A largely helical surface that mixes arginines and histidines with aromatic rings and small hydrophobic side chains poses a double problem: a binder must compensate for the polar groups it buries while fitting closely over the rest. The late competence development protein ComFB from Spongiibacter presented such a surface to an antibody Fv.

The target, possibly a single domain of the protein: MFVVNEATNLMEALVAEEFDAVQVSQRYDHHYVQDLYCLTMNALQPRYVRFVEEARKALTTEERSLLSASIQQAIHDAHALLATERRRLHRQAL

The starting Fv: VH: EVQLVESGGGLVQPDGSLRLSCAVSGYSITSGYEWNWIRQAPGKGLEWVASVEYDGFAFYNPSVKGRITISRDDSKNTFYLQMNSLRAEDTAVYYCARDYDDDVPGALDVWGQGTLVTVSS VL: DIQLTQSPSSLSASVGDRVTITCRASQSVSLSGDNFLNWYQQKPGKAPKLLIYAASRLQSGVPSRFSGSGSGTDFTLTISSLQPEDFATYYCQQAYYPPGTFGQGTKVEIK

All structures were models of the complex, and all binding outcomes were predicted from them, not measured. Numbering is sequential along each chain. Antibody residues carry the prefix VH or VL, and unprefixed residues belong to the target. Each mutant was built on, and compared with, the best design so far, called the incumbent.

## VH G106D

VH G106, in CDR-H3, only grazed R87. Aspartate here was predicted to impair binding. It packed against R87 and formed a salt bridge, but VH D99 already paired with that arginine, so a second carboxylate may not have repaid the cost of desolvation or lost backbone freedom.

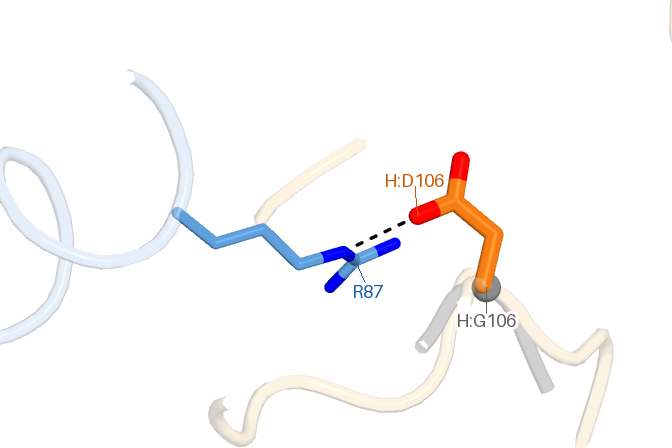
VH G106D beside R87, with the old side chain gray, the new one orange and target residues blue. These views use one predicted model apiece and draw its polar contacts as dashes; the text follows the consensus of the predictions, so the two can differ.

## VH G32S

The backbone of VH G32, in CDR-H1, was hydrogen-bonded to H90. The change to serine was predicted to be deleterious. That bond disappeared, as did the bond from VH Y54 to the R86 backbone and the salt bridge from VH D101 to R91. The loop may have needed a conformation that suits glycine.

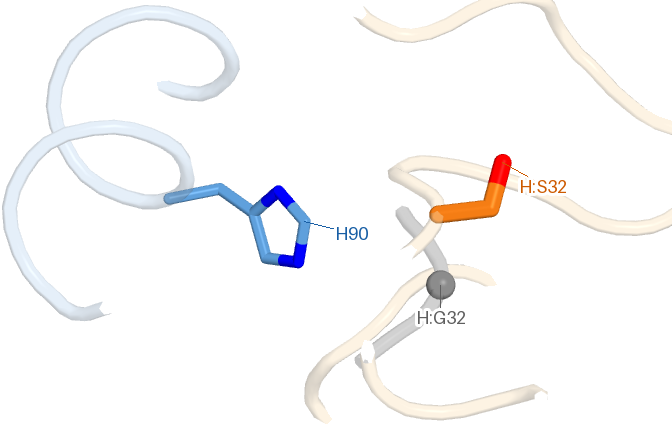
VH G32S with H90.

## VH Y54G

In CDR-H2, VH Y54 lay against H90 and hydrogen-bonded to the R86 backbone. Removing its side chain was expected to hurt binding severely. The complex could no longer be modelled with confidence, suggesting that the tyrosine anchored this end of the site.

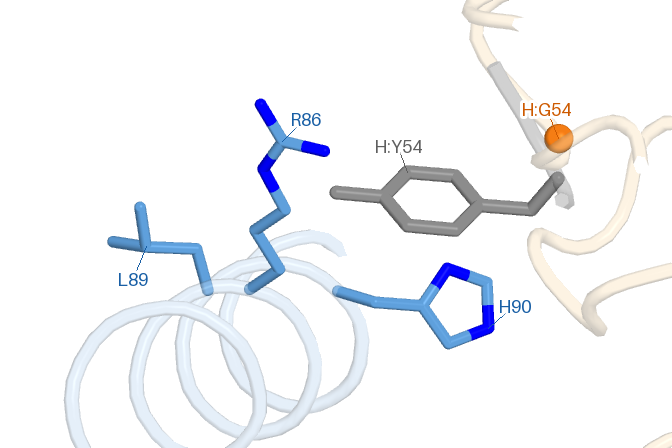
VH Y54G with R86, L89 and H90.

## VL L31R

VL L31, in CDR-L1, rested on D77, A80 and L81. Arginine was predicted to be neutral, and the incumbent stayed. It retained contact with A80 and L81, probably through its aliphatic stem, but formed no salt bridge with D77.

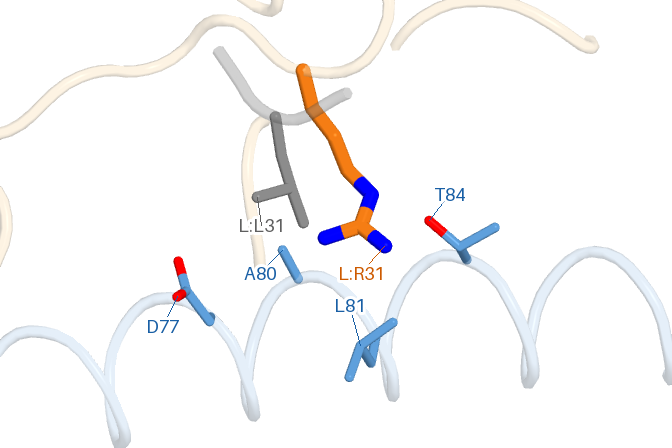
VL L31R with D77, A80, L81 and T84.

## VL P99E

VL P99, in CDR-L3, had no persistent contact with the target. Glutamate was predicted to improve binding, and this mutant became the incumbent. The new side chain formed a salt bridge with R27, which VL D1 released, and both hydrogen-bonded to and packed against Y28. The gain plausibly came from making an idle position engage two target residues.

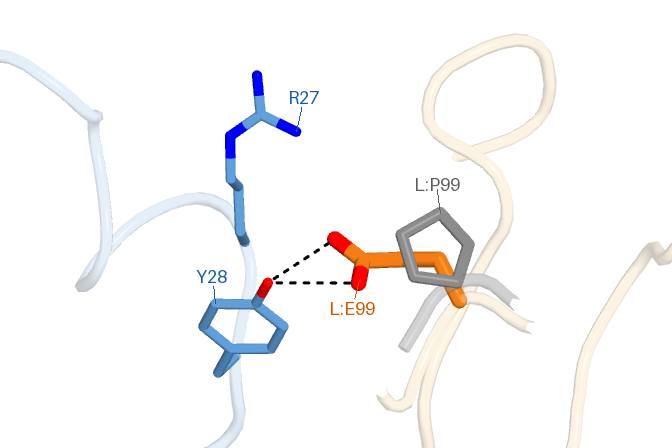
VL P99E with R27 and Y28.

## VH D99W + VH D102E + VL F36I

In CDR-H3, VH D99 paired with R87 and VH D102 contacted R91, while VL F36 in CDR-L1 covered A80. Together, the substitutions were predicted to be highly damaging. Tryptophan scarcely reached R87, glutamate made no lasting contact, and isoleucine lay on T84. The Fv shifted and lost both CDR-H1 backbone bonds to H90, although no single mutation could be blamed.

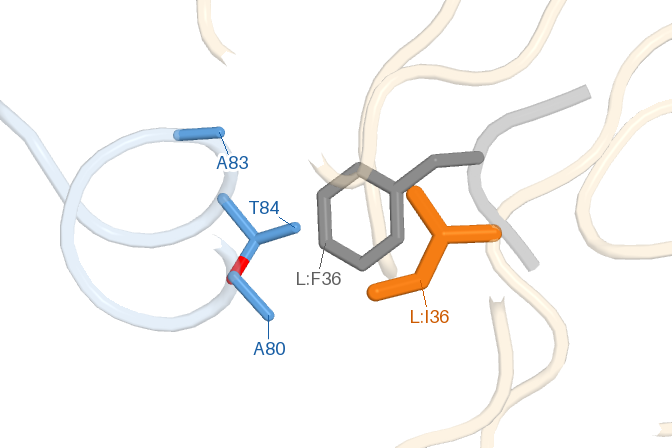
VL F36I with A80, A83 and T84.

## VH Y54K + VH G106D + VL Y96F

VH Y54 engaged R86 and H90, and VH G106 brushed R87. VL Y96, in CDR-L3, spanned H76, H79 and A80 and bonded to the H76 backbone. This combination was predicted to impair binding greatly, and it yielded no reliable pose. Replacing the VH Y54 ring with a cation near R86 was a plausible cause, but VH G106D had also been unfavorable alone.

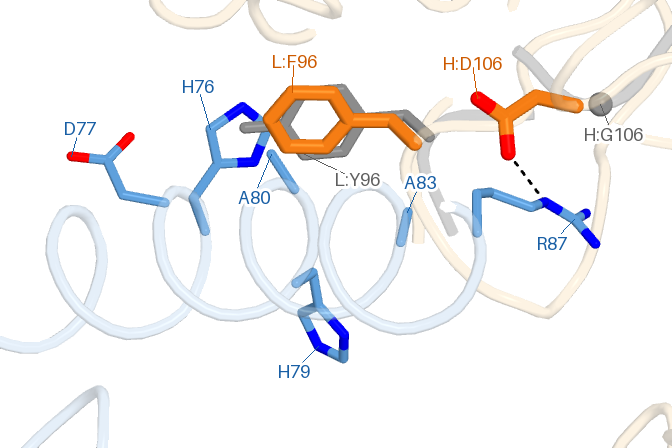
VL Y96F and VH G106D with H76, D77, H79, A80, A83 and R87.

## VH D103L + VH G106D + VL Y97R

VH D103 and VH G106 lightly touched R91 and R87, respectively, while VL Y97 in CDR-L3 packed on H76 and H79 and hydrogen-bonded to H76. The mutant was expected to hurt binding badly. Leucine found no steady partner, and arginine left the histidines for glancing contacts with A80, T84 and R87. The new aspartate bridged both R87 and R91, which apparently could not offset the losses.

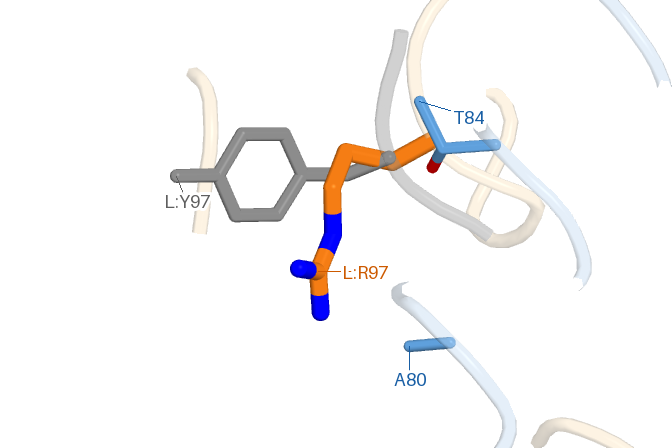
VL Y97R with A80 and T84, the old binder superimposed on the new pose.

## VH F57L

VH F57, in CDR-H2, packed against D29, H31 and R86. Leucine was predicted to be beneficial and was carried forward. It kept D29 and R86 and exchanged H31 for Y32, while VH D101 gained a salt bridge with R87. The smaller, branched side chain may have let the heavy chain settle more comfortably.

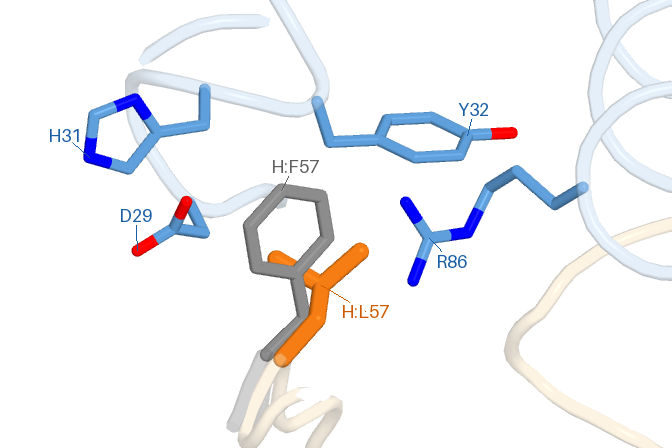
VH F57L with D29, H31, Y32 and R86.

## VL S32K + VL Y96F + VL Y97T

VL S32, in CDR-L1, lacked a stable contact, whereas VL Y96 and VL Y97 both packed on and hydrogen-bonded to H76, as well as touching H79. The three mutations were jointly predicted to be advantageous, and all entered the incumbent. Lysine reached L81, and threonine sat against H79. Phenylalanine covered H76, D77 and A80, with a main-chain hydrogen bond to A80. Better fit along this helix may have outweighed the lost tyrosine bonds, though the individual contributions could not be separated.

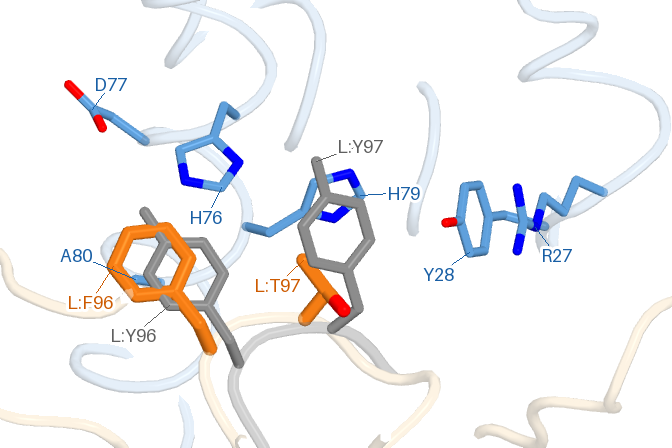
VL Y96F and VL Y97T with R27, Y28, H76, D77, H79 and A80.

## VH Y33F

VH Y33, in CDR-H1, lay across R86, R87 and H90. Loss of its hydroxyl was predicted to be tolerated without gain, so tyrosine remained. Phenylalanine preserved all three contacts, implying that the ring did the work.

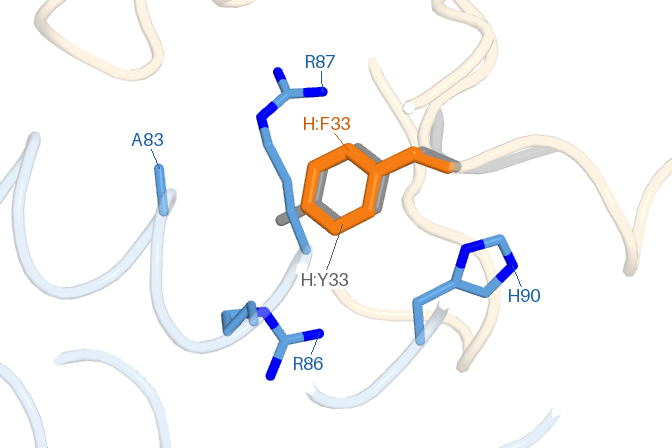
VH Y33F with A83, R86, R87 and H90.

## VL F96V

VL F96 covered H76, D77 and A80. Valine was predicted to be strongly deleterious. It still touched H76 and A80 but lost D77 and the main-chain bond. A short, β-branched side chain probably could not replace the broad face of the ring.

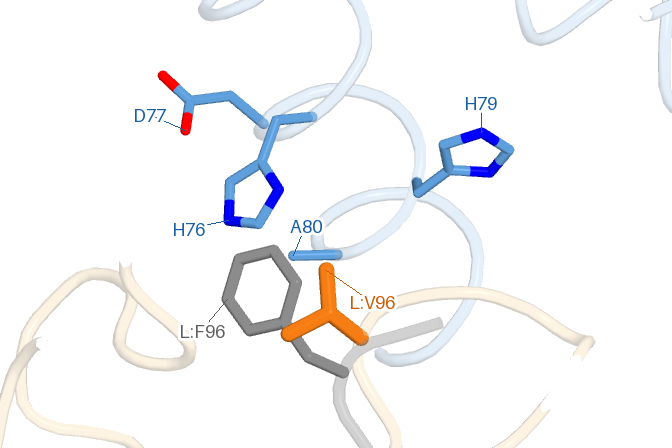
VL F96V with H76, D77, H79 and A80.

## VH Y33H

VH Y33, with its ring against R86, R87 and H90, was next changed to histidine. A large impairment of binding was predicted. The imidazole held no consistent target contact. Since phenylalanine had sufficed, the position seemed to need a larger, less polar ring than histidine offers.

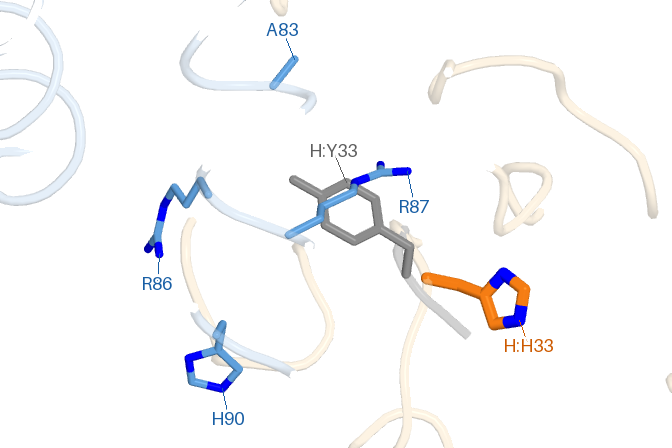
VH Y33H with A83, R86, R87 and H90.

## VH D99Y

VH D99 formed a salt bridge with R87. Tyrosine was predicted to be neutral and was not adopted. It packed on and hydrogen-bonded to R87, apparently substituting for the ion pair. Elsewhere, new contacts with R86 accompanied the loss of two hydrogen bonds to H90.

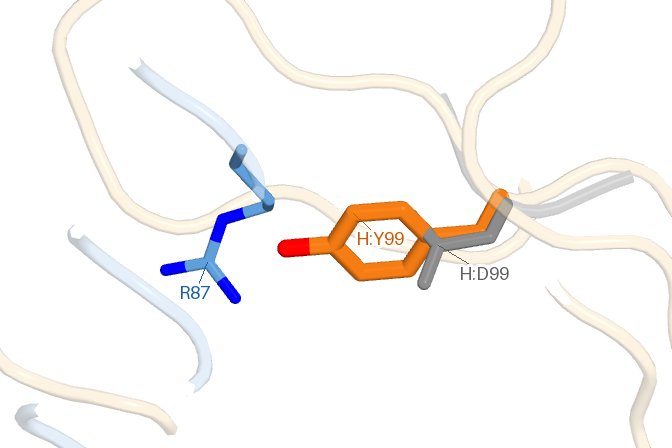
VH D99Y with R87.

## VH Y54R + VL F36W + VL E99Y

VH Y54 packed on H90, VL F36 on A80, and VL E99 engaged R27 and Y28. Changing all three was predicted to be severely damaging, and no credible pose emerged. The causes could not be separated, but every mutant lacking VH Y54 had shared this result.

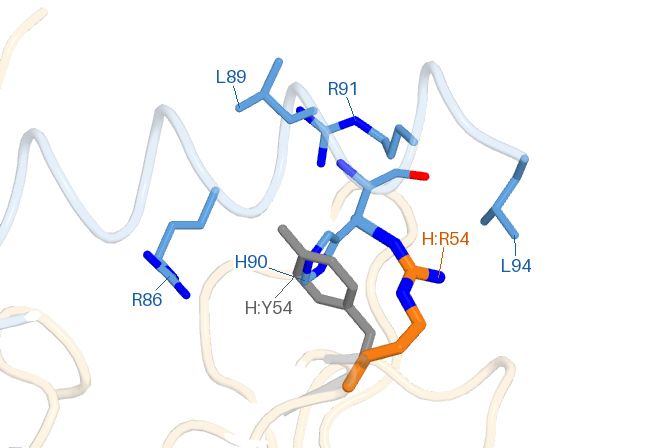
VH Y54R with R86, L89, H90, R91 and L94.

## The resulting design

The best design carried VH F57L + VL S32K + VL Y96F + VL Y97T + VL P99E. Its interface was modelled confidently, and it was predicted to bind far better than the starting Fv.

Its sequence: VH: EVQLVESGGGLVQPDGSLRLSCAVSGYSITSGYEWNWIRQAPGKGLEWVASVEYDGLAFYNPSVKGRITISRDDSKNTFYLQMNSLRAEDTAVYYCARDYDDDVPGALDVWGQGTLVTVSS VL: DIQLTQSPSSLSASVGDRVTITCRASQSVSLKGDNFLNWYQQKPGKAPKLLIYAASRLQSGVPSRFSGSGSGTDFTLTISSLQPEDFATYYCQQAFTPEGTFGQGTKVEIK

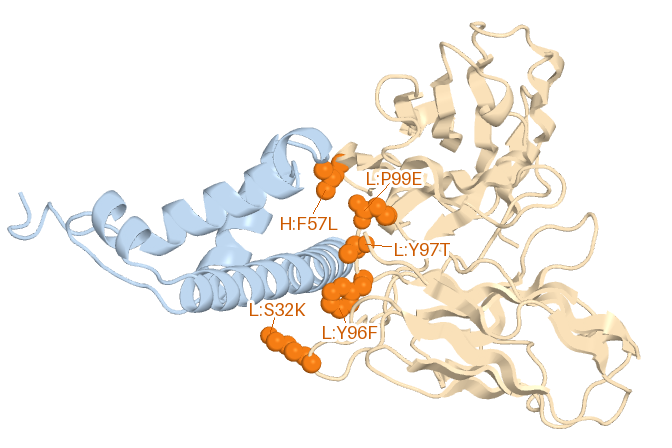
The final complex, with the target pale blue, the binder pale orange and side chains that differ from the start as orange spheres.

The predictions favored aromatic packing supported by well-placed acids. Around R86, R87 and H90, they favored tyrosine or phenylalanine at VH 33, tyrosine at VH 54 and glycine at VH 32. Carboxylates at VH 53, 55, 99 and 101 met R86, R87 and R91, although tyrosine also served at VH 99. The patch from R27 to Y32 suited glutamate at VL 99 and leucine at VH 57. The helix from H76 to L81 suited phenylalanine at VL 96, introduced alongside VL K32 and VL T97.

The models argued against smaller replacements for the rings at VH 33, VH 54 and VL 96, and against a side chain at VH 32, at least serine. They also disfavored aspartate at VH 106, where an extra salt bridge never came with better predicted binding.